# Mutating a nanobody against a PilZ domain protein

The surface this nanobody covers is a patch of beta strands and an adjoining loop on a PilZ domain-containing protein from Nitrospirota. The strands mix polar and hydrophobic side chains, and the loop carries acidic residues next to a valine and a proline. Every structure and effect on binding here is a computed estimate, presumably reasonable but never measured.

Target sequence: MVDKRQHIRVPFSGKARLSTQDDVPVDVTISNMSFGGLLFHTSHLFDLGKQVVINITGTHEDTSFREMVTGKIVAVHRGPVGNSFGIRFISYLTQEKSPCLYSWVDSHEGKPIPSFLRNSTGAV

Starting nanobody: EVQLQASGGGLVQAGGSLRLSCAASRSISELNLFGWYRQAPGKQRELVASIKILFPARYPDSVKGRFAISRDNAENTVYLQMNSLKPEDTAVYYCNTKDWDGRDFWGQGTQVTVSS

Modelled complex:
């Protein structure tokens, strides 16, 4: 059946390090995530279409985790205090490959999020 | 902290092949970058192969097409396949990994000697 939850964004809490083919890893801040993408913030600049690997660490249900996602930058927003980037994952999150991230998104879906708390990027 | 154990060196005739192994003390799926370096007597250590997690391998021109780095997550081991060996490939070979915080960890070297 149609999975209506693949584009619903949830808030995310955890550390993230981002790597590209050529650069050393950089710290980034993730503000939200869906099964198919995420939005991150950094002072570093990345171009549209850049392939990235993001190493995400955190705690979910009292369990520490480290999981990785790959994707492409599909949106770039430059601002005076920092930059925001939308990522489309190469493939959707699955319980097999990203069990903790999957559980995070799944457990935070289904609750209404007031429109004033939703992030501004629907692109991902 | 990561402990690395390099092995598989030896004496081989020019034109021959050799496979080096680098066993890691923790899961290699958790590490960002692996590299193989070599150092000949009187020369600086040089990179001969590298592989970032989920990116293609990279090689300098001197070994491109002859050397191949690969990962085996199930065996917790990174390999260097060296083909078409030349006397100038004679060196001590070292494996290295870099974690996501940028910390370097080195294995002990293994000697590769290519006779003409």
């Amino acid at each position: 059946m149609v999975d209506k939850r693949q584009h619903i964004r949830v808030p995310f809490s955890g550390k993230a390090r981002l790597s590209t083919q050529d650069d050393v890893p950089v710290d980034v801040t993730i503000s939200n995530m869906s099964f198919g993408g995420l939005l991150f913030h950094t002072s570093h600049l990345f171009d549209l279409g850049k392939q990235v690997v993001i190493n995400i660490t955190g705690t979910h249900e009292d369990t520490s985790f480290r999981e990785m996602v790959t994707g492409k930058i599909v949106a770039v927003h430059r601002g005076p205090v920092g930059n925001s980037f939308g990522i489309r994952f190469i493939s959707y999150l699955t319980q097999e490959k990203s069990p903790c991230l999957y559980s995070w998104v799944d457990s935070h879906e289904g609750k209404p999020i007031p429109s004033f708390l939703r992030n501004s990027t629907g692109a991902v | 902290e990561v402990q690395l154990q390099a092995s598989g060196g030896g004496l081989v005739q020019a034109g021959g092949s050799l496979r080096l192994s680098c066993a890691a003390s923790r899961s290699i799926s958790e590490l960002n970058l692996f590299g193989w370096y070599r150092q000949a007597p009187g020369k600086q250590r040089e990179l001969v192969a590298s592989i970032k997690i989920l990116f293609p391998a990279r090689y300098p021109d001197s070994v491109k097409g002859r050397f191949a780095i690969s990962r085996d997550n199930a065996e917790n081991t990174v390999y260097l396949q060296m083909n078409s060996l030349k006397p100038e490939d004679t060196a001590v070979y070292y494996c290295n990994t870099k974690d996501w915080d940028g910390r370097d960890f080195w294995g002990q070297g293994t000697q590769v000697t290519v006779s003409s």

Numbering runs sequentially along each chain, without an antibody scheme. Target residues are always marked as such, and the rest belong to the nanobody, whose binding loops are CDR1, CDR2 and CDR3. A script chooses the mutations, and each trial is built on and compared with the running best, initially the starting design.

1. What happens with histidine in place of Lys52 and valine in place of Phe55? In CDR2, the lysine hydrogen-bonds to the target's Ser19 and the backbone of its Thr20 and Asp23, while the phenylalanine lies against the target's Ser19, Thr20, Gln21, Gln51 and Val53. The pair is predicted to weaken binding, and no reliable pose emerges. Both replacements are shorter and may fall short of those partners.

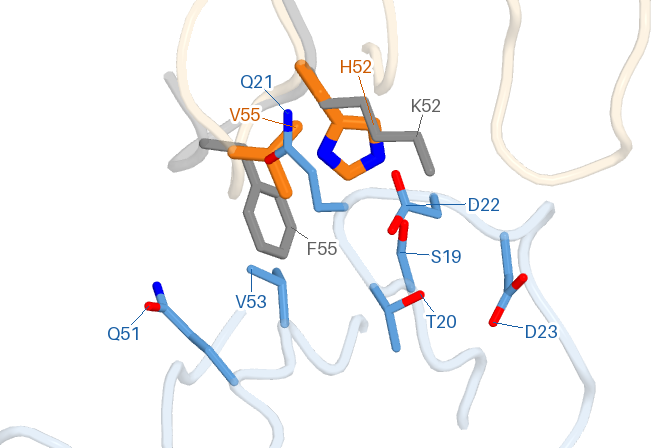
Histidine 52 and valine 55 laid onto the earlier pose near the target's Ser19, Gln21 and Val53, with old side chains gray, new ones orange and target residues blue. These views use one predicted model apiece and draw its polar contacts as dashes; some don't hold up in repeat predictions, and the text doesn't count them.

2. How about glutamate in place of Lys98 and valine in place of Gly102? Neither CDR3 residue has a steady contact with the target. Together the mutations are predicted to strengthen binding, and both enter the running best. Val102 rests against the target's Val24, while Glu98 grazes that valine and the target's Pro25. A new hydrophobic contact is a plausible reason, though the charge reversal could also contribute.

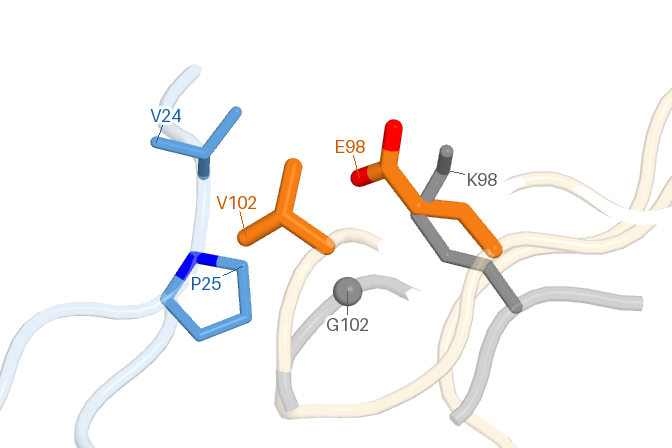
Glutamate 98 and valine 102 with the target's Val24 and Pro25.

3. What does threonine in place of Asn32 do? This CDR1 asparagine only brushes the target's Ser19 and Pro25. The mutation is predicted to be harmful. Threonine keeps just the light touch on the proline, and Phe55 loses the target's Ser19 while Ile53 gains the target's Val53. These small shifts do not clearly explain the result.

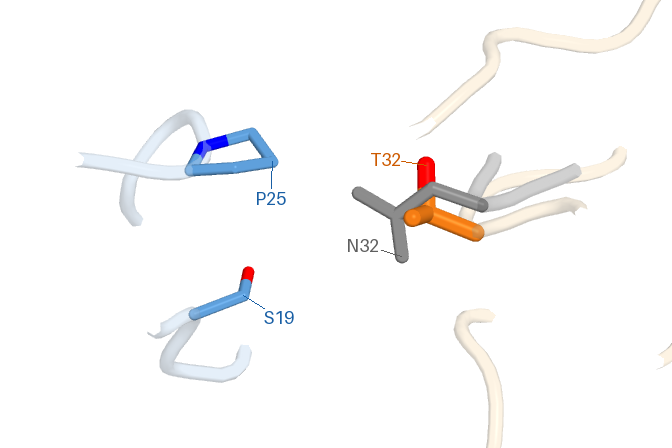
Threonine 32 with the target's Ser19 and Pro25.

4. What comes of tyrosine in place of Leu54 and leucine in place of Phe55? The old leucine leans on the target's Val53, and the phenylalanine spans the target's Ser19 to Gln21 and Gln51 to Val53. This combination is predicted to be strongly deleterious, with no dependable placement of the nanobody. Added bulk at 54, the missing ring at 55, or both could be responsible.

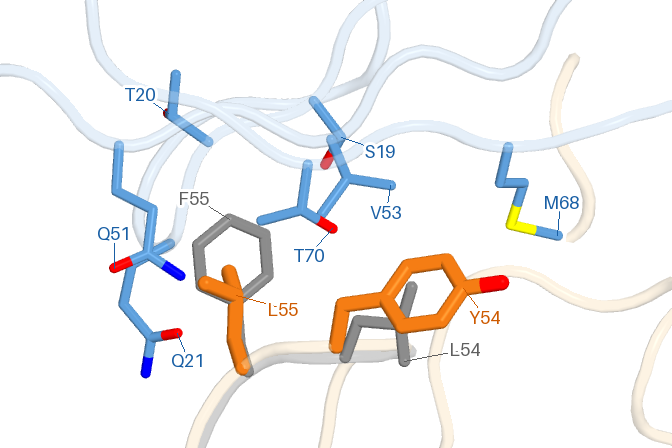
Tyrosine 54 and leucine 55 laid onto the earlier pose near the target's Gln21, Val53 and Met68.

5. How does the design fare with histidine in place of Phe55 and phenylalanine in place of Val102? Phe55 bridges the target's loop and neighboring strand, and Val102 touches the target's Val24. The variant is predicted to weaken binding greatly, and its pose is uncertain. Histidine's smaller, polar ring may pack poorly, or phenylalanine may crowd position 102.

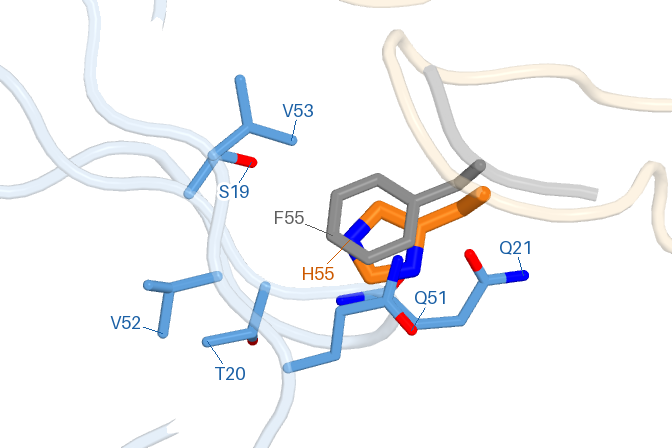
Histidine 55 laid onto the earlier pose near the target's Gln21, Gln51 and Val53.

6. What about histidine in place of Lys52 with leucine in place of Trp100? The lysine hydrogen-bonds to the target's Ser19 and loop backbone. The CDR3 tryptophan covers the target's Arg17, Ser19, Pro25, Val53, Asn55 and Met68, and makes a backbone hydrogen bond to that arginine. The change is predicted to be very harmful, leaving no trustworthy pose. Leucine probably cannot cover so broad a surface, though the histidine may share the blame.

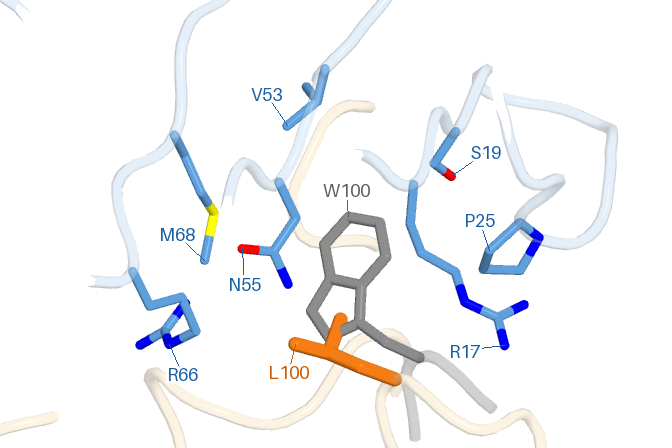
Leucine 100 laid onto the earlier pose near the target's Arg17, Pro25, Val53 and Met68.

7. What follows from threonine in place of Arg58 and methionine in place of Val102? The CDR2 arginine lies along the target's Gln21 and forms a salt bridge with its Asp22, while the valine meets the target's Val24. These mutations are predicted to weaken binding sharply, and the complex has no clear arrangement. Threonine cannot make that salt bridge, a possible cause, but methionine's part is unknown.

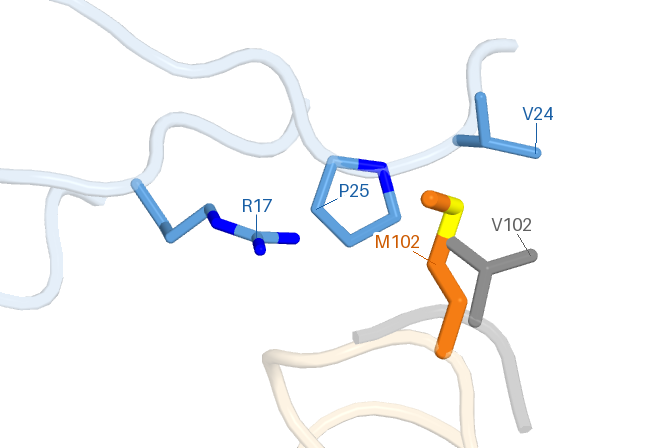
Methionine 102 with the target's Arg17, Val24 and Pro25.

8. Does glutamate in place of Asp101 matter? This CDR3 aspartate paired with the target's Arg17 in the starting design but only skims it in the running best. The mutation is predicted to be neutral and is not kept. The longer glutamate does form a salt bridge with the arginine, perhaps offset by the cost of restraining flexible, charged side chains.

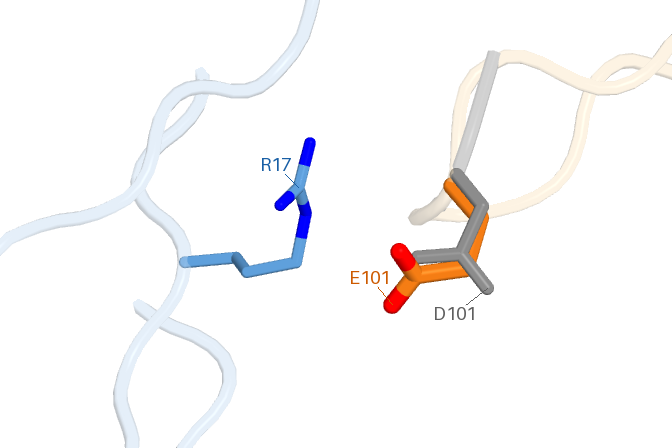
Glutamate 101 with the target's Arg17.

9. What is the effect of leucine in place of Phe55 and aspartate in place of Glu98? The ring sits between the target's Gln21 loop and Val53 strand, while the glutamate lightly touches the target's Val24 and Pro25. The two are predicted to be highly deleterious, and the nanobody cannot be placed with confidence. Phe55 has more contact to lose, making it the likelier cause.

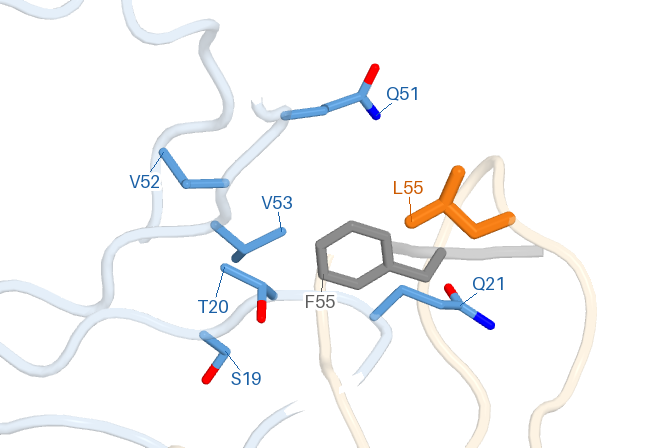
Leucine 55 with the target's Gln21, Gln51 and Val53.

10. And methionine in place of Phe55, on its own? The phenylalanine contacts the target's Ser19 to Gln21 and Gln51 to Val53. This single mutation is predicted to weaken binding severely, with no reliable pose. Methionine is also hydrophobic, so the site seems to need more than that, probably the broad, rigid face of a phenyl ring.

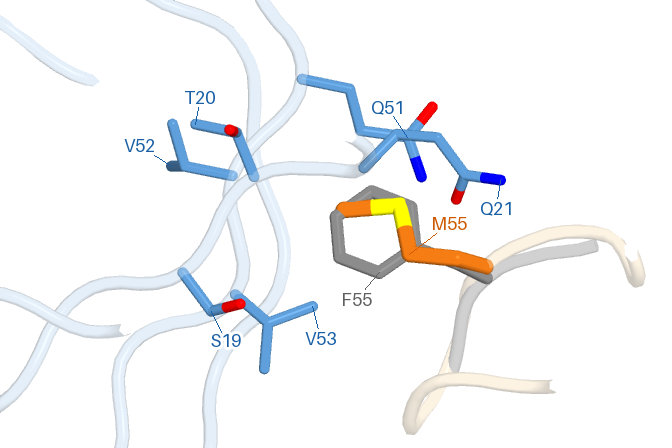
Methionine 55 laid onto the earlier pose near the target's Gln21, Gln51 and Val53.

11. What happens with glycine in place of Leu54? The CDR2 leucine rests on the target's Val53. Removing its side chain is predicted to be beneficial, and Gly54 joins the running best. The glycine backbone hydrogen-bonds to the target's Gln51, although Lys52 loses its bond to the target's Ser19. Glycine may let CDR2 settle into a shape that larger residues hinder.

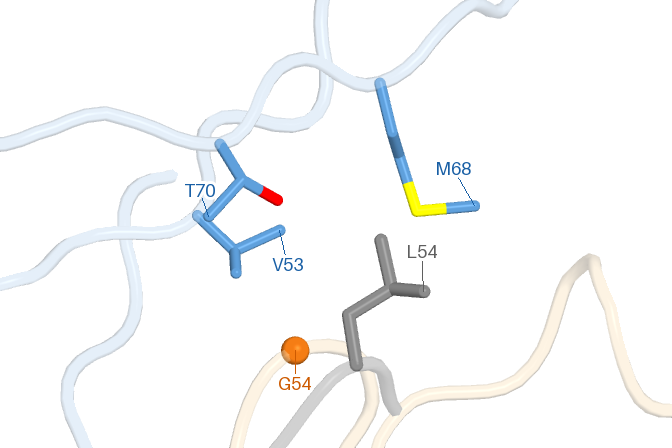
Glycine 54 with the target's Val53, Met68 and Thr70.

12. How do glutamine in place of Ile53 and glycine in place of Arg58 work out? The CDR2 isoleucine touches the target's Met68, and the arginine engages the target's Gln21 and Asp22. The pair is predicted to be very harmful, and no convincing pose results. A hydrophobic contact turns polar and a charge partner disappears, and either might explain it.

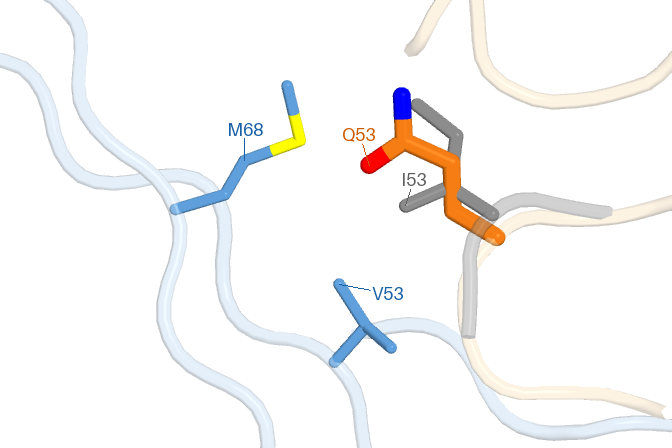
Glutamine 53 laid onto the earlier pose near the target's Val53 and Met68.

13. What about histidine in place of Glu30 and serine in place of Lys52? The CDR1 glutamate grazes the target's Met68, while the lysine now hydrogen-bonds to the backbone of the target's Thr20, Gln21 and Asp23. These changes are predicted to weaken binding greatly, leaving the pose unresolved. Serine is probably too short to reach those backbone oxygens, though its effect is not isolated.

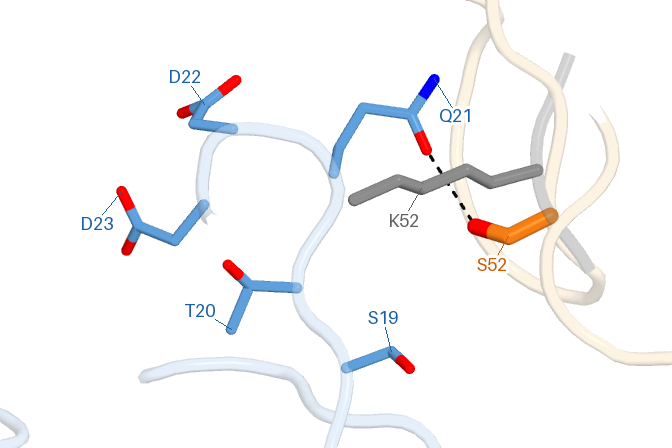
Serine 52 with the target's Ser19 to Asp23.

14. What do asparagine in place of Lys52 and tyrosine in place of Arg58 bring? Both old residues contact the target's Gln21, with the lysine bonding to the loop backbone and the arginine to the target's Asp22. The result is predicted to be strongly deleterious, without a dependable pose. Both replacements can hydrogen-bond, but neither offers the positive charge that likely suits this acidic loop.

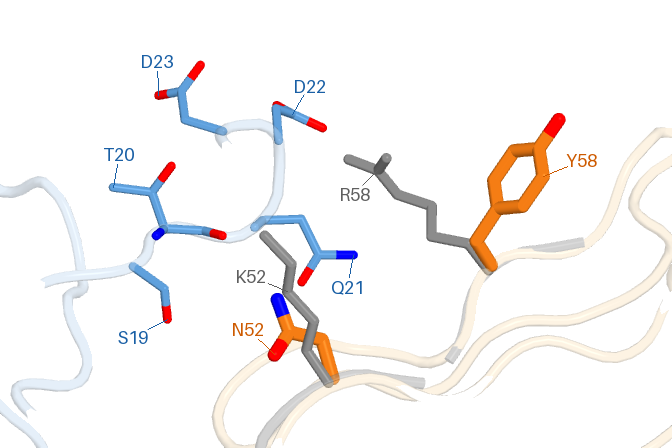
Asparagine 52 and tyrosine 58 laid onto the earlier pose near the target's Ser19 to Asp23.

15. Does threonine in place of Val102 make a difference? The valine sits against the target's Val24. The swap is predicted to be harmless but no gain, so valine stays. Threonine keeps the same contact, suggesting that a small branched shape is enough here, even with a hydroxyl.

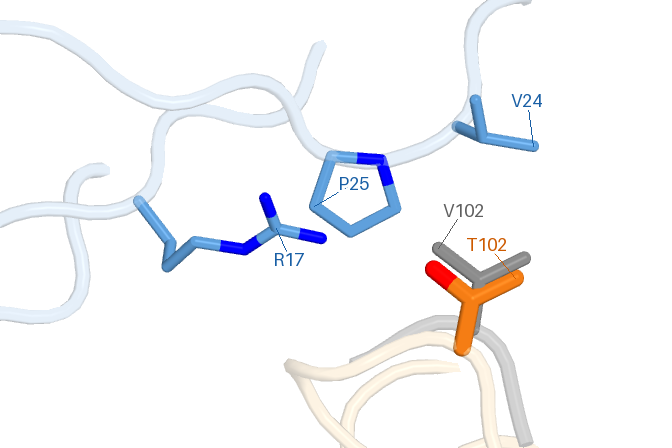
Threonine 102 with the target's Arg17, Val24 and Pro25.

16. How does glutamate in place of Phe55 fare? The ring lies across the target's Ser19 to Gln21 and Gln51 to Val53. Glutamate is predicted to weaken binding drastically, and no credible pose is found. Like methionine it lacks the ring, and it would also bring a negative charge to a partly hydrophobic site beside an acidic loop.

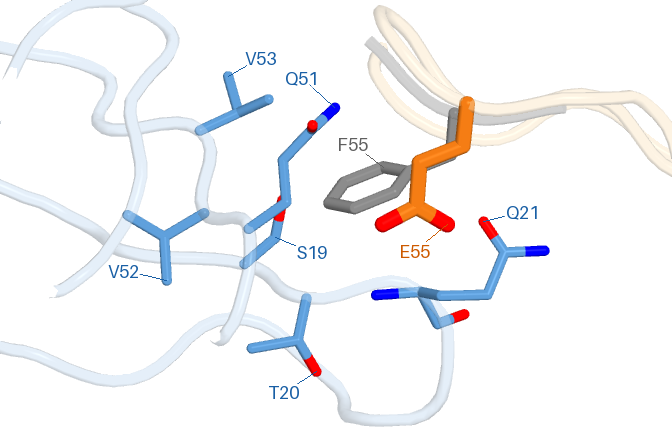
Glutamate 55 laid onto the earlier pose near the target's Gln21, Gln51 and Val53.

17. What comes of tyrosine in place of Glu98 and glutamate in place of Asp101? Glu98 just brushes the target's Val24 and Pro25, as Asp101 does the target's Arg17. The combination is predicted to be helpful, and both mutations pass into the running best. Tyr98 lies against that valine and proline, and Glu101 forms a salt bridge with the arginine. Asn32 gains a hydrogen bond to the target's Ser19, and both it and Val102 now meet the target's Pro25. Since Glu101 alone was predicted to be neutral earlier, the tyrosine's packing may matter more, but it is never tested alone.

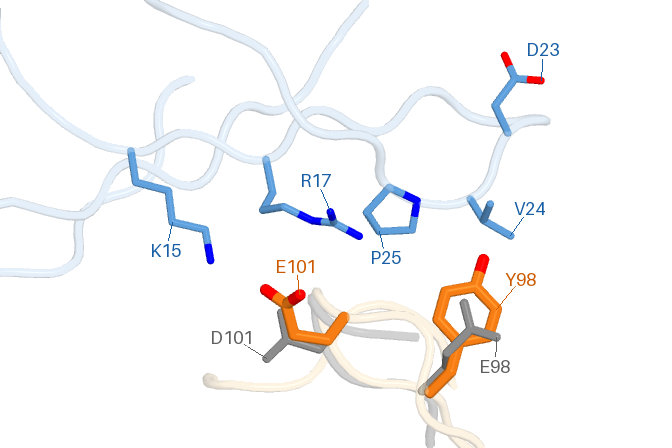
Tyrosine 98 and glutamate 101 with the target's Arg17, Val24 and Pro25.

18. What happens with aspartate in place of Glu30 and glutamate in place of Asp104? Glu30 now rests against the target's Arg66, while Asp104 in CDR3 has no lasting target contact. The pair is predicted to leave binding about the same and is not kept. Asp30 adds a salt bridge to the arginine, and Glu104 still finds no steady partner. Again, a new charge pair brings no evident gain.

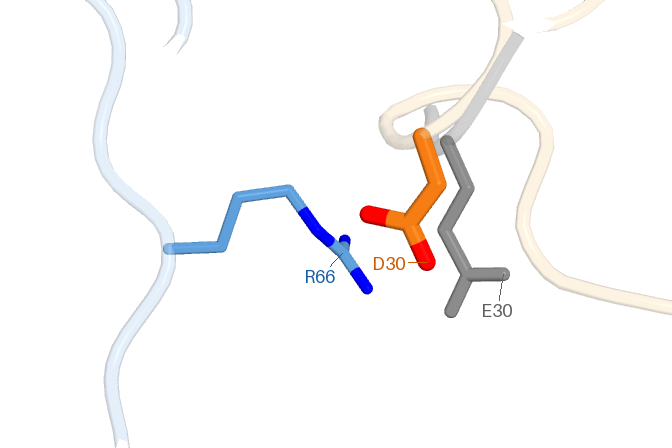
Aspartate 30 with the target's Arg66.

19. What is the effect of leucine in place of Phe55 and alanine in place of Pro56? The phenylalanine touches the target's Thr20, Gln21 and Gln51 to Val53, and the proline's backbone hydrogen-bonds to the target's Gln21. The mutations are predicted to be very harmful, with no reliable pose. Losing the ring is a likely cause, and alanine may also loosen CDR2.

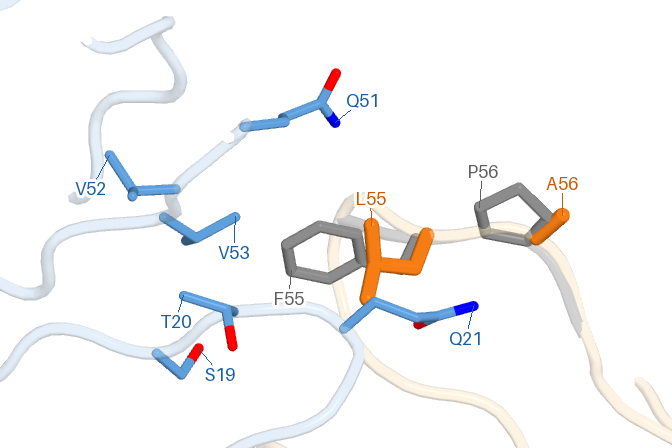
Leucine 55 and alanine 56 laid onto the earlier pose near the target's Gln21, Gln51 and Val53.

The overall best is the design from trial 17, with glycine in place of Leu54, tyrosine in place of Lys98, glutamate in place of Asp101 and valine in place of Gly102. It is predicted to bind far better than the starting design, with a confidently modelled interface.

Final nanobody: EVQLQASGGGLVQAGGSLRLSCAASRSISELNLFGWYRQAPGKQRELVASIKIGFPARYPDSVKGRFAISRDNAENTVYLQMNSLKPEDTAVYYCNTYDWEVRDFWGQGTQVTVSS

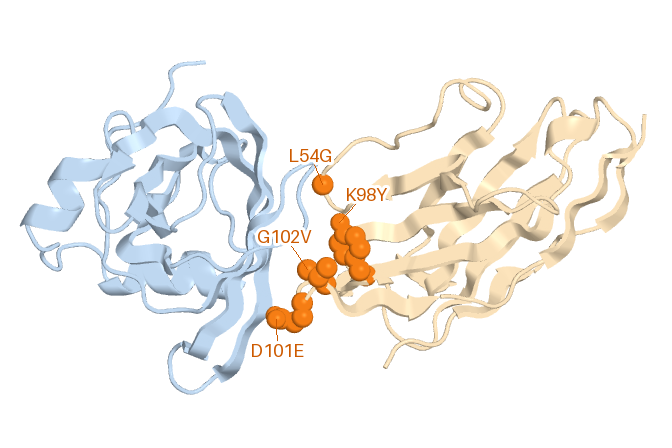
The whole final complex, with the target pale blue, the nanobody pale orange and side chains that differ from the start as orange spheres.

What does this target want from a binder? The predictions most clearly favor phenylalanine at 55, bridging the target's Gln21 loop and Val53 strand. Every variant lacking it fares worse, including the single methionine and glutamate mutations. They also favor long, positive side chains at 52 and 58 facing the acidic loop, tryptophan at 100 across the strands, isoleucine at 53 against the target's Met68, and proline at 56. These positions were only changed alongside others, so their individual importance is inferred.

Around that core, the predictions favor glycine at 54 for a backbone bond to the target's Gln51, and asparagine over threonine at 32. The target's Val24 and Pro25 appear to suit tyrosine at 98 with a small branched residue at 102. Either acidic residue serves at 30 and 101, where added salt bridges show no clear benefit of their own. The changes to avoid, by these predictions, are replacing Phe55, shrinking Trp100, and stripping the positive charges from CDR2.